# Reading a minibinder interface on human Hikeshi

The target was the human protein Hikeshi (HIKESHI): MFGCLVAGRLVQTAAQQVAEDKFVFDLPDYESINHVVVFMLGTIPFPEGMGGSVYFSYPDSNGMPVWQLLGFVTNGKPSAIFKISGLKSGEGSQHPFGAMNIVRTPSVAQIGISVELLDSMAQQTPVGNAAVSSVDSFTQFTQKMLDNFYNFASSFAVSQAQMTPSPSEMFIPANVVLKWYENFQRRLAQNPLFW

The starting design was a 97-residue minibinder: SDREELIELAERAALRLEMALQVLAMGDKEFAKWIIEFAINLLREIEELATTPEEEEIVEQAIEAAQEALQLLEQGKPDEVEEILQEAIELLEELIQ

The predicted pose of the binder on its target:
């Protein structure tokens, strides 16, 4: 399943599933958002040969949704940062969400994720400058922090067979976030550039 | 016209190769290979449309470069791929002229 993060906001982990292969996050007050992080939750990969196409949607001047392809998340790169500050007046992309009866309000944008074949994704063109290069020091630090947290938290994952009557779910002990925070803080204090 | 279609395909192929470079810079070697394979399909279509020796030479060199990039990715040498793909993109830009 997926997560969506905007700087200064709580991470969203409860996507609205609008189809078996399609997921949506609401972005209220989207005009104040410059970047969005999309990432895979948990350790369950996409099926072989598949990945996720990531779209941004906002209402145009007529209140009609405009969908723009931002880029992709895949098993080879399960998280990505997208710049959306320049997209709020851009051209629409071809997209798979038009047939969905997605309810939205005029002031709310959306992030859409469509699980698709990699062969199909390879033919799609993201809108220009949406995907953020990893050469920016701030962006690079943010990505490394996300990777560090994901790897740390995942190392404490337990199967549901060890925990509860719902054995198909994976769980993380509640104190893992605190352990991560303390470890990351300590390493950063020892070497501010350890990332 | 055939020339107009050739130019359109060359622009699309160059865009795919540029996207492959961006995907590689983000660390996704597997998806980059899928994009390069699609670009090679477009280059094969350009090859069918080429009518001059110059056009034929340019597209052949672009295909060879893209195929070499795939081999380097299979060998785990993604750092060596950037220059080769940039050369292929420059060839396609010449073809578009």
């Amino acid at each position: 399943m997926f997560g969506c993060l905007v700087a200064g906001r709580l991470v969203q982990t409860a996507a609205q599933q609008v189809a078996e292969d399609k997921f949506v996050f609401d972005l209220p007050d989207y005009e104040s958002i410059n970047h969005v992080v999309v990432f895979m939750l948990g350790t369950i990969p996409f099926p072989e040969g598949m990945g996720g196409s990531v779209y941004f949607s906002y209402p145009d001047s007529n209140g009609m949704p405009v969908w723009q392809l931002l880029g992709f998340v895949t098993n080879g790169k399960p998280s990505a940062i997208f710049k959306i500050s320049g997209l709020k007046s851009g051209e629409g992309s071809q997209h798979p969400f038009g047939a969905m009866n997605i309810v939205r309000t005029p002031s709310v944008a959306q992030i859409g994720i469509s699980v698709e074949l990699l062969d199909s994704m390879a033919q799609q063109t993201p809108v220009g400058n949406a995907a953020v290069s990893s050469v920016d020091s701030f962006t690079q630090f943010t990505q490394k922090m996300l990777d560090n947290f994901y790897n740390f938290a995942s190392s404490f994952a337990v199967s549901q067979a060890q925990m509860t009557p719902s054995p198909s779910e994976m769980f993380i002990p509640a104190n893992v976030v605190l352990k991560w925070y303390e470890n990351f803080q300590r390493r950063l204090a020892q070497n501010p550039l350890f990332w | 016209s055939d020339r107009e279609e050739l130019i359109e395909l060359a622009e699309r192929a160059a865009l795919r190769l540029e996207m492959a470079l961006q995907v590689l810079a983000m660390g996704d070697k597997e998806f980059a290979k899928w994009i390069i394979e699609f670009a090679i399909n477009l280059l094969r279509e350009i090859e069918e449309l080429a009518t001059t020796p110059e056009e034929e030479e340019i597209v052949e060199q672009a295909i060879e470069a893209a195929q070499e990039a795939l081999q380097l990715l299979e060998q785990g040498k993604p750092d060596e791929v950037e220059e080769i793909l940039q050369e292929a993109i420059e060839l396609l830009e010449e073809l578009i002229q």

The site centred on a helical stretch of the target carrying Leu118, Asp119, Met121, Ala122 and Gln123. Around it lay Phe72 on a strand and the loop residues Thr74, Gly76, Lys77, Gln124 and Thr125. The binder met this surface with Arg16 and Met19 from its first helix, Asp28 from a loop, and Phe31, Trp34, Ile35 and Phe38 from its second helix.

Each variant was made from the running best and compared with it. All structures and binding effects here were computed, and confirming them would take experiments.

## The first helix and the target's Thr125 loop

The first variant combined Arg16→Met and Met19→Ile. The binder's Arg16 had hydrogen-bonded to the target backbone at Ala122 and Gln124 and to Thr125, while Met19 had rested against the target's Phe72 and Pro126. Predicted binding was far weaker, and the binder could not be placed reliably. Methionine cannot donate arginine's hydrogen bonds, and branched isoleucine may have fitted poorly, but the two effects could not be separated.

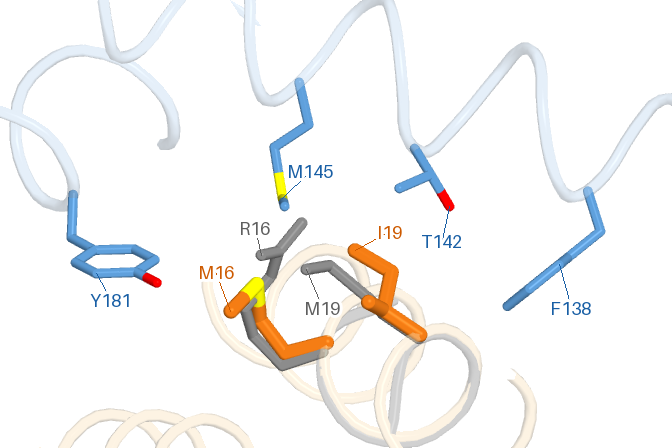
Arg16→Met and Met19→Ile, with the old binder laid onto the new pose, old side chains in gray, new ones in orange, and target Phe138, Thr142, Met145 and Tyr181 in blue. Throughout, dashed lines are the polar contacts of just the one model drawn; the discussion ignores those that don't recur across predictions.

## Along the target helix

Trp34→Asn replaced a large ring on the binder's second helix that had lain against the target's Leu118 and Asp119. The substitution was predicted to be neutral, so the starting design remained the running best. Asn34 still touched Leu118 and added a hydrogen bond to Asp119, while several contacts shifted elsewhere. The polar bond may have made up for the smaller surface.

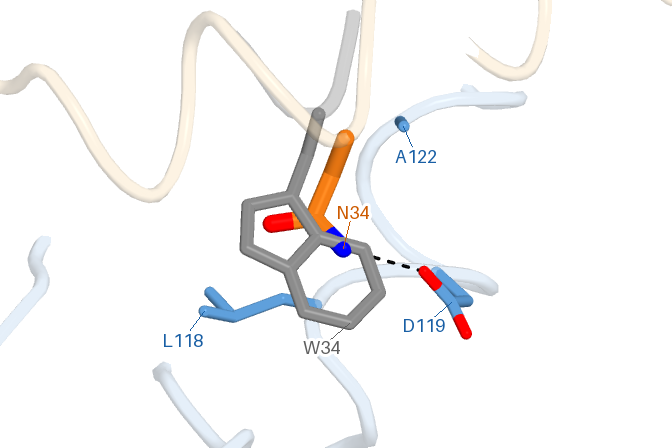
Trp34→Asn beside target Leu118, Asp119 and Ala122.

The next variant paired Arg16→Lys with Phe38→Tyr. Arg16 had bonded to the target's Ala122, Gln124 and Thr125, and Phe38 had leaned on its Gln123. Predicted binding was stronger, and both substitutions were carried forward. Lys16 kept the two backbone hydrogen bonds but lost Thr125, Tyr38 stayed against Gln123, and the binder's Glu30 now touched the target's Leu118. These contacts did not clearly explain the gain, and neither substitution could be credited alone.

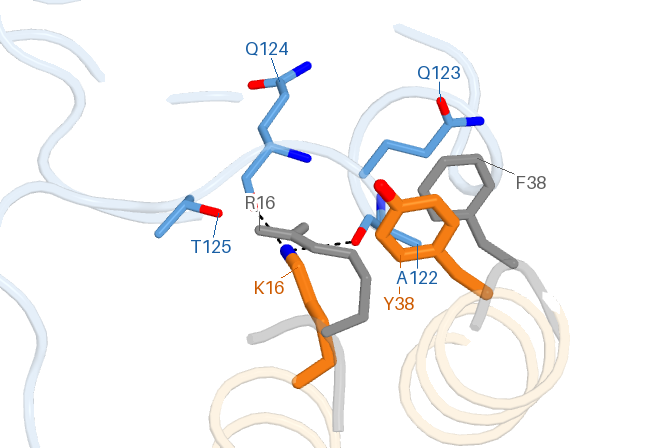
Arg16→Lys and Phe38→Tyr with target Ala122, Gln123, Gln124 and Thr125.

## Around the target's Ala122

The binder's Ile35 sat against the target's Ala122, and Ile35→Phe put an aromatic ring there. By the model, this variant was far less likely to bind. No dependable complex emerged, so the new contacts were unknown. The ring may have been too bulky for the space opposite alanine's methyl group.

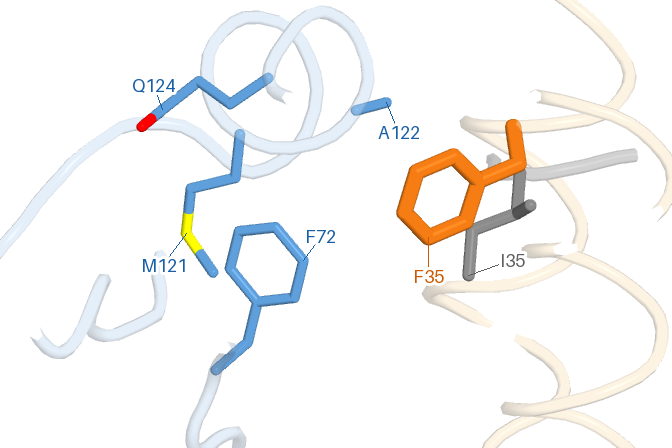
Ile35→Phe with target Phe72, Met121, Ala122 and Gln124.

Ile35→Pro altered the same contact with Ala122. It was predicted to be strongly deleterious, leaving the binder's position uncertain. Proline lacks the backbone hydrogen that helical bonding needs, so it may have distorted the second helix as well as changing the packing.

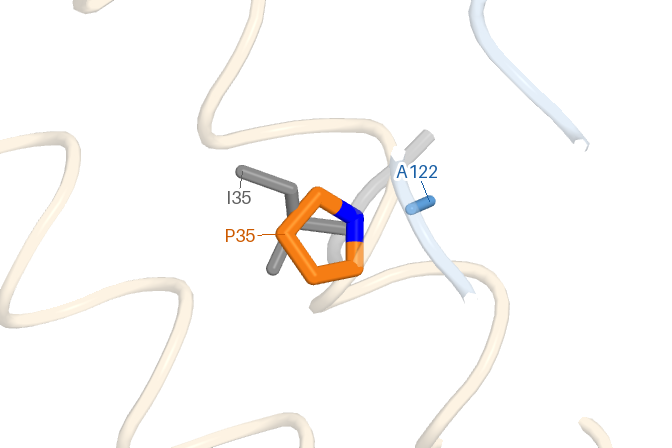
Ile35→Pro with target Ala122.

With Ile35→Gly, the side chain that had met Ala122 was removed altogether. Predicted binding was much weaker, with no trustworthy arrangement of the two proteins. Glycine probably left a gap and made the helix more flexible. The running best kept Ile35.

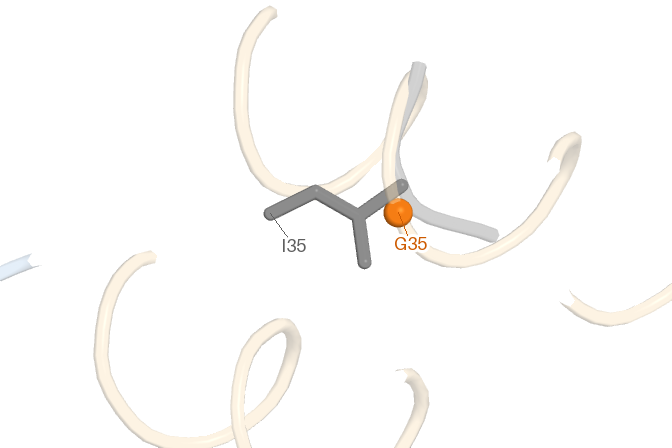
Ile35→Gly, with the old binder laid onto the new pose.

On the first helix, Lys16→Leu exchanged the residue that had hydrogen-bonded to the target backbone at Ala122 and Gln124. The model rated this variant far less likely to bind and gave it no reliable placement, so Lys16 stayed. Arginine and lysine can both reach backbone carbonyls and donate hydrogen bonds to them. Leucine, like the methionine tried earlier, cannot, which suggested that this position needed a long donor.

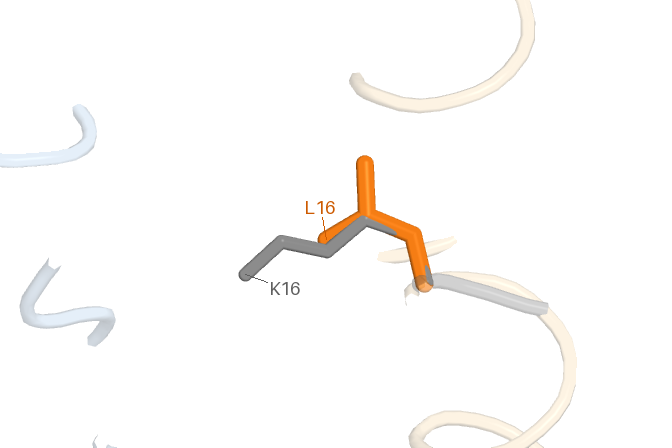
Lys16→Leu, with the old binder superimposed on the new pose.

## The second helix, from target Asp119 to Phe72

Asn41→Arg changed a binder residue that had made no consistent contact with the target. The substitution was predicted to be beneficial and joined the running best. Arg41 formed a salt bridge with the target's Asp119, and the binder's Tyr38 gained a contact with the target's Ala122. Arginine's length and positive charge probably let it engage a carboxylate beyond asparagine's reach.

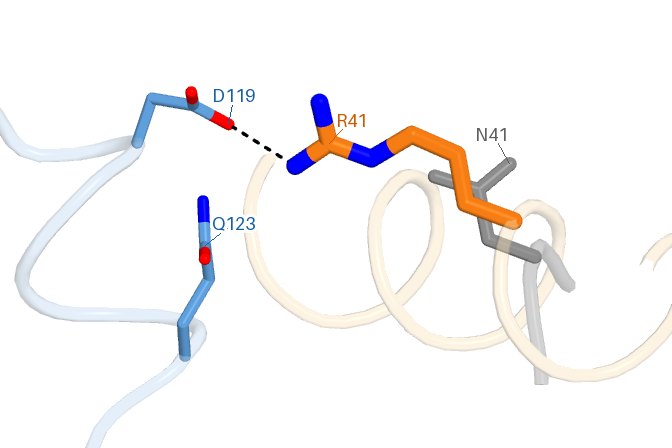
Asn41→Arg with target Asp119 and Gln123.

Phe31→Glu replaced a binder ring that had nestled among the target's Phe72, Thr74, Leu118, Met121 and Ala122. Predicted binding became far weaker, and Phe31 was retained. The modelled complex was too uncertain to read contacts from. A likely reason was that glutamate gave up broad packing and brought a charge to a mostly nonpolar patch, where shedding its water would be costly.

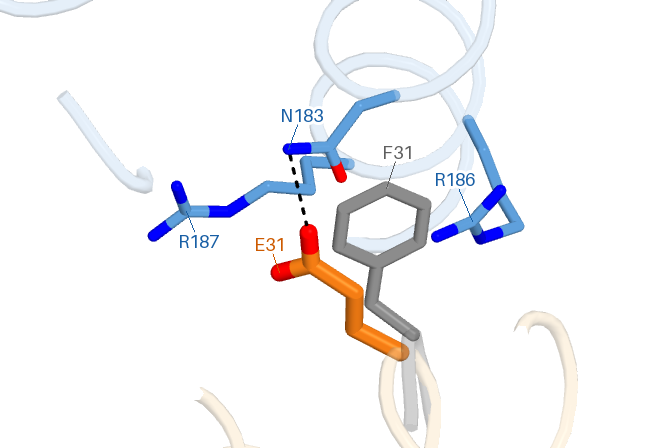
Phe31→Glu, with the old binder laid onto the new pose and target Asn183, Arg186 and Arg187 drawn.

## The target's Lys77 loop

In the binder's first helix, Met26→Asp changed a side chain that had lain against the target's Lys77. This variant was more likely to bind, by the model, and became the running best. Asp26 preserved the contact and added a salt bridge to the same lysine. Unlike glutamate at position 31, this acid had a positive partner at hand, which plausibly explained the gain.

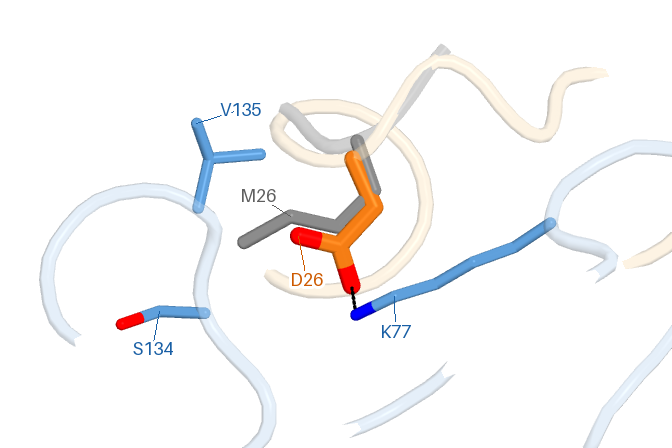
Met26→Asp with target Lys77, Ser134 and Val135.

## The contact face of the second helix

Trp34→Tyr offered a smaller aromatic ring where the binder's tryptophan had touched the target's Leu118 and Asp119. Predicted binding was essentially unchanged, and Trp34 stayed. Tyr34 touched the same two residues. Together with the asparagine variant, this suggested that the position did not depend on tryptophan's full bulk.

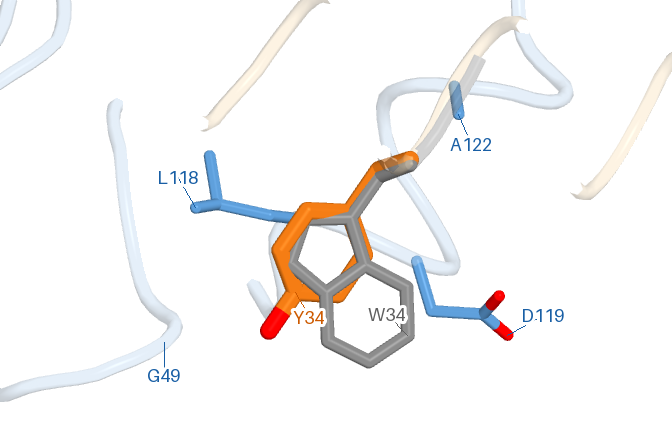
Trp34→Tyr with target Gly49, Leu118, Asp119 and Ala122.

Tyr38→Asn and Arg41→Asn came together. The binder's Tyr38 had covered the target's Ala122 and Gln123, and Arg41 had paired with its Asp119. The combination was predicted to be strongly deleterious and was not kept. Asn38 still touched both residues, but Asn41 found no lasting partner. Elsewhere, the binder's Lys16 gained a hydrogen bond to the target backbone at Gln123, and the binder's Glu30 came near the target's like-charged Glu48. Losing the salt bridge probably mattered, given the earlier result at position 41, though the missing ring and the repulsion may also have contributed.

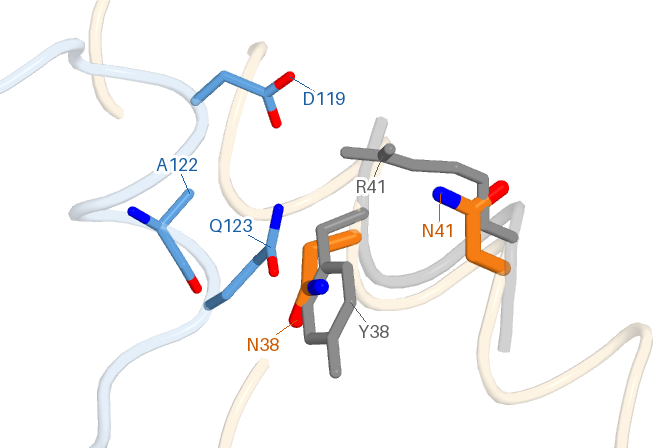
Tyr38→Asn and Arg41→Asn with target Asp119, Ala122 and Gln123.

Ile35→Glu placed an acid where the binder's isoleucine had met the target's Ala122. Predicted binding was far weaker, with no convincing bound arrangement, so Ile35 remained. Burying a charge against alanine was probably unfavorable. Across all four replacements, the simplest inference was that this spot needed a medium-sized nonpolar side chain compatible with a helix.

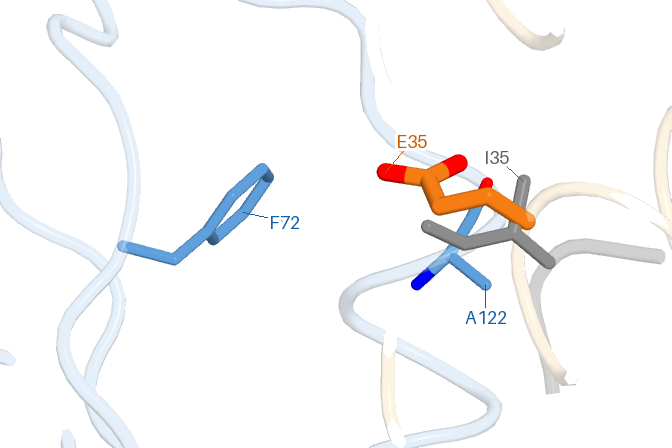
Ile35→Glu with target Phe72 and Ala122.

## Back at the target's Lys77

Asp26→Ser put a small, uncharged polar residue in place of the binder aspartate that had formed a salt bridge with the target's Lys77. The model judged this variant less likely to bind, and Asp26 was kept. Ser26 still touched Lys77 without the salt bridge, while the binder's Leu15 picked up a contact with the target's Thr125. Since methionine, aspartate and serine all reached the lysine, aspartate's advantage most likely came from its charge.

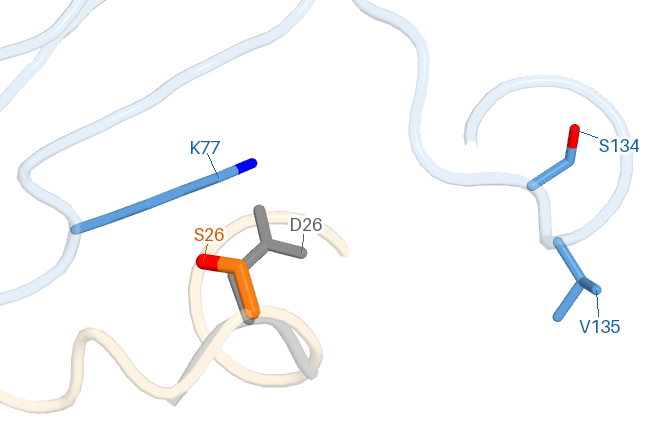
Asp26→Ser with target Lys77, Ser134 and Val135.

## The whole interface

The best design overall carried Arg16→Lys, Met26→Asp, Phe38→Tyr and Asn41→Arg. Its predicted binding was far stronger than that of the starting design, and its interface was modelled with confidence.

Its sequence was: SDREELIELAERAALKLEMALQVLADGDKEFAKWIIEYAIRLLREIEELATTPEEEEIVEQAIEAAQEALQLLEQGKPDEVEEILQEAIELLEELIQ

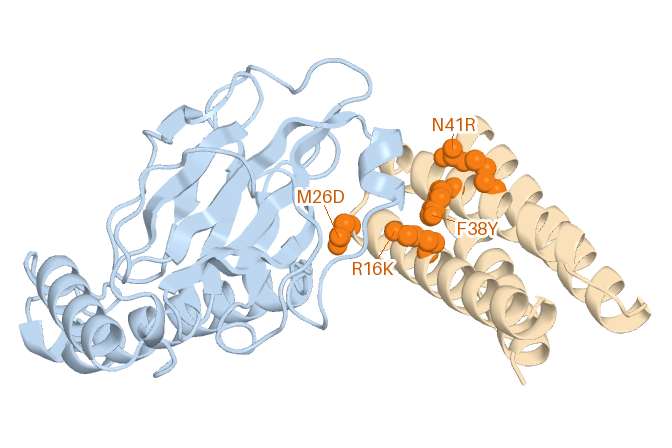
The final complex, with the target in pale blue, the binder in pale orange and the side chains that differ from the start as orange spheres.

For this site on Hikeshi, the predictions favored a nonpolar centre, with the binder's Phe31 spread across the target patch around Phe72, Leu118 and Met121, and its Ile35 fitted against the target's Ala122. Beside that centre, they favored a long hydrogen-bond donor, lysine or arginine, at binder position 16 to meet the target backbone. At the edges they rewarded complementary charges: an acid at position 26 for the target's Lys77 and a long basic side chain at position 41 for its Asp119.

Binder position 34 accepted tryptophan, tyrosine or asparagine. An aromatic ring at position 38 looked sensible, although it was never tested alone. The changes to avoid, by the model, were an acid at position 31 or 35, a bulky ring, proline or glycine at 35, a nonpolar side chain at 16, and the loss of either salt bridge.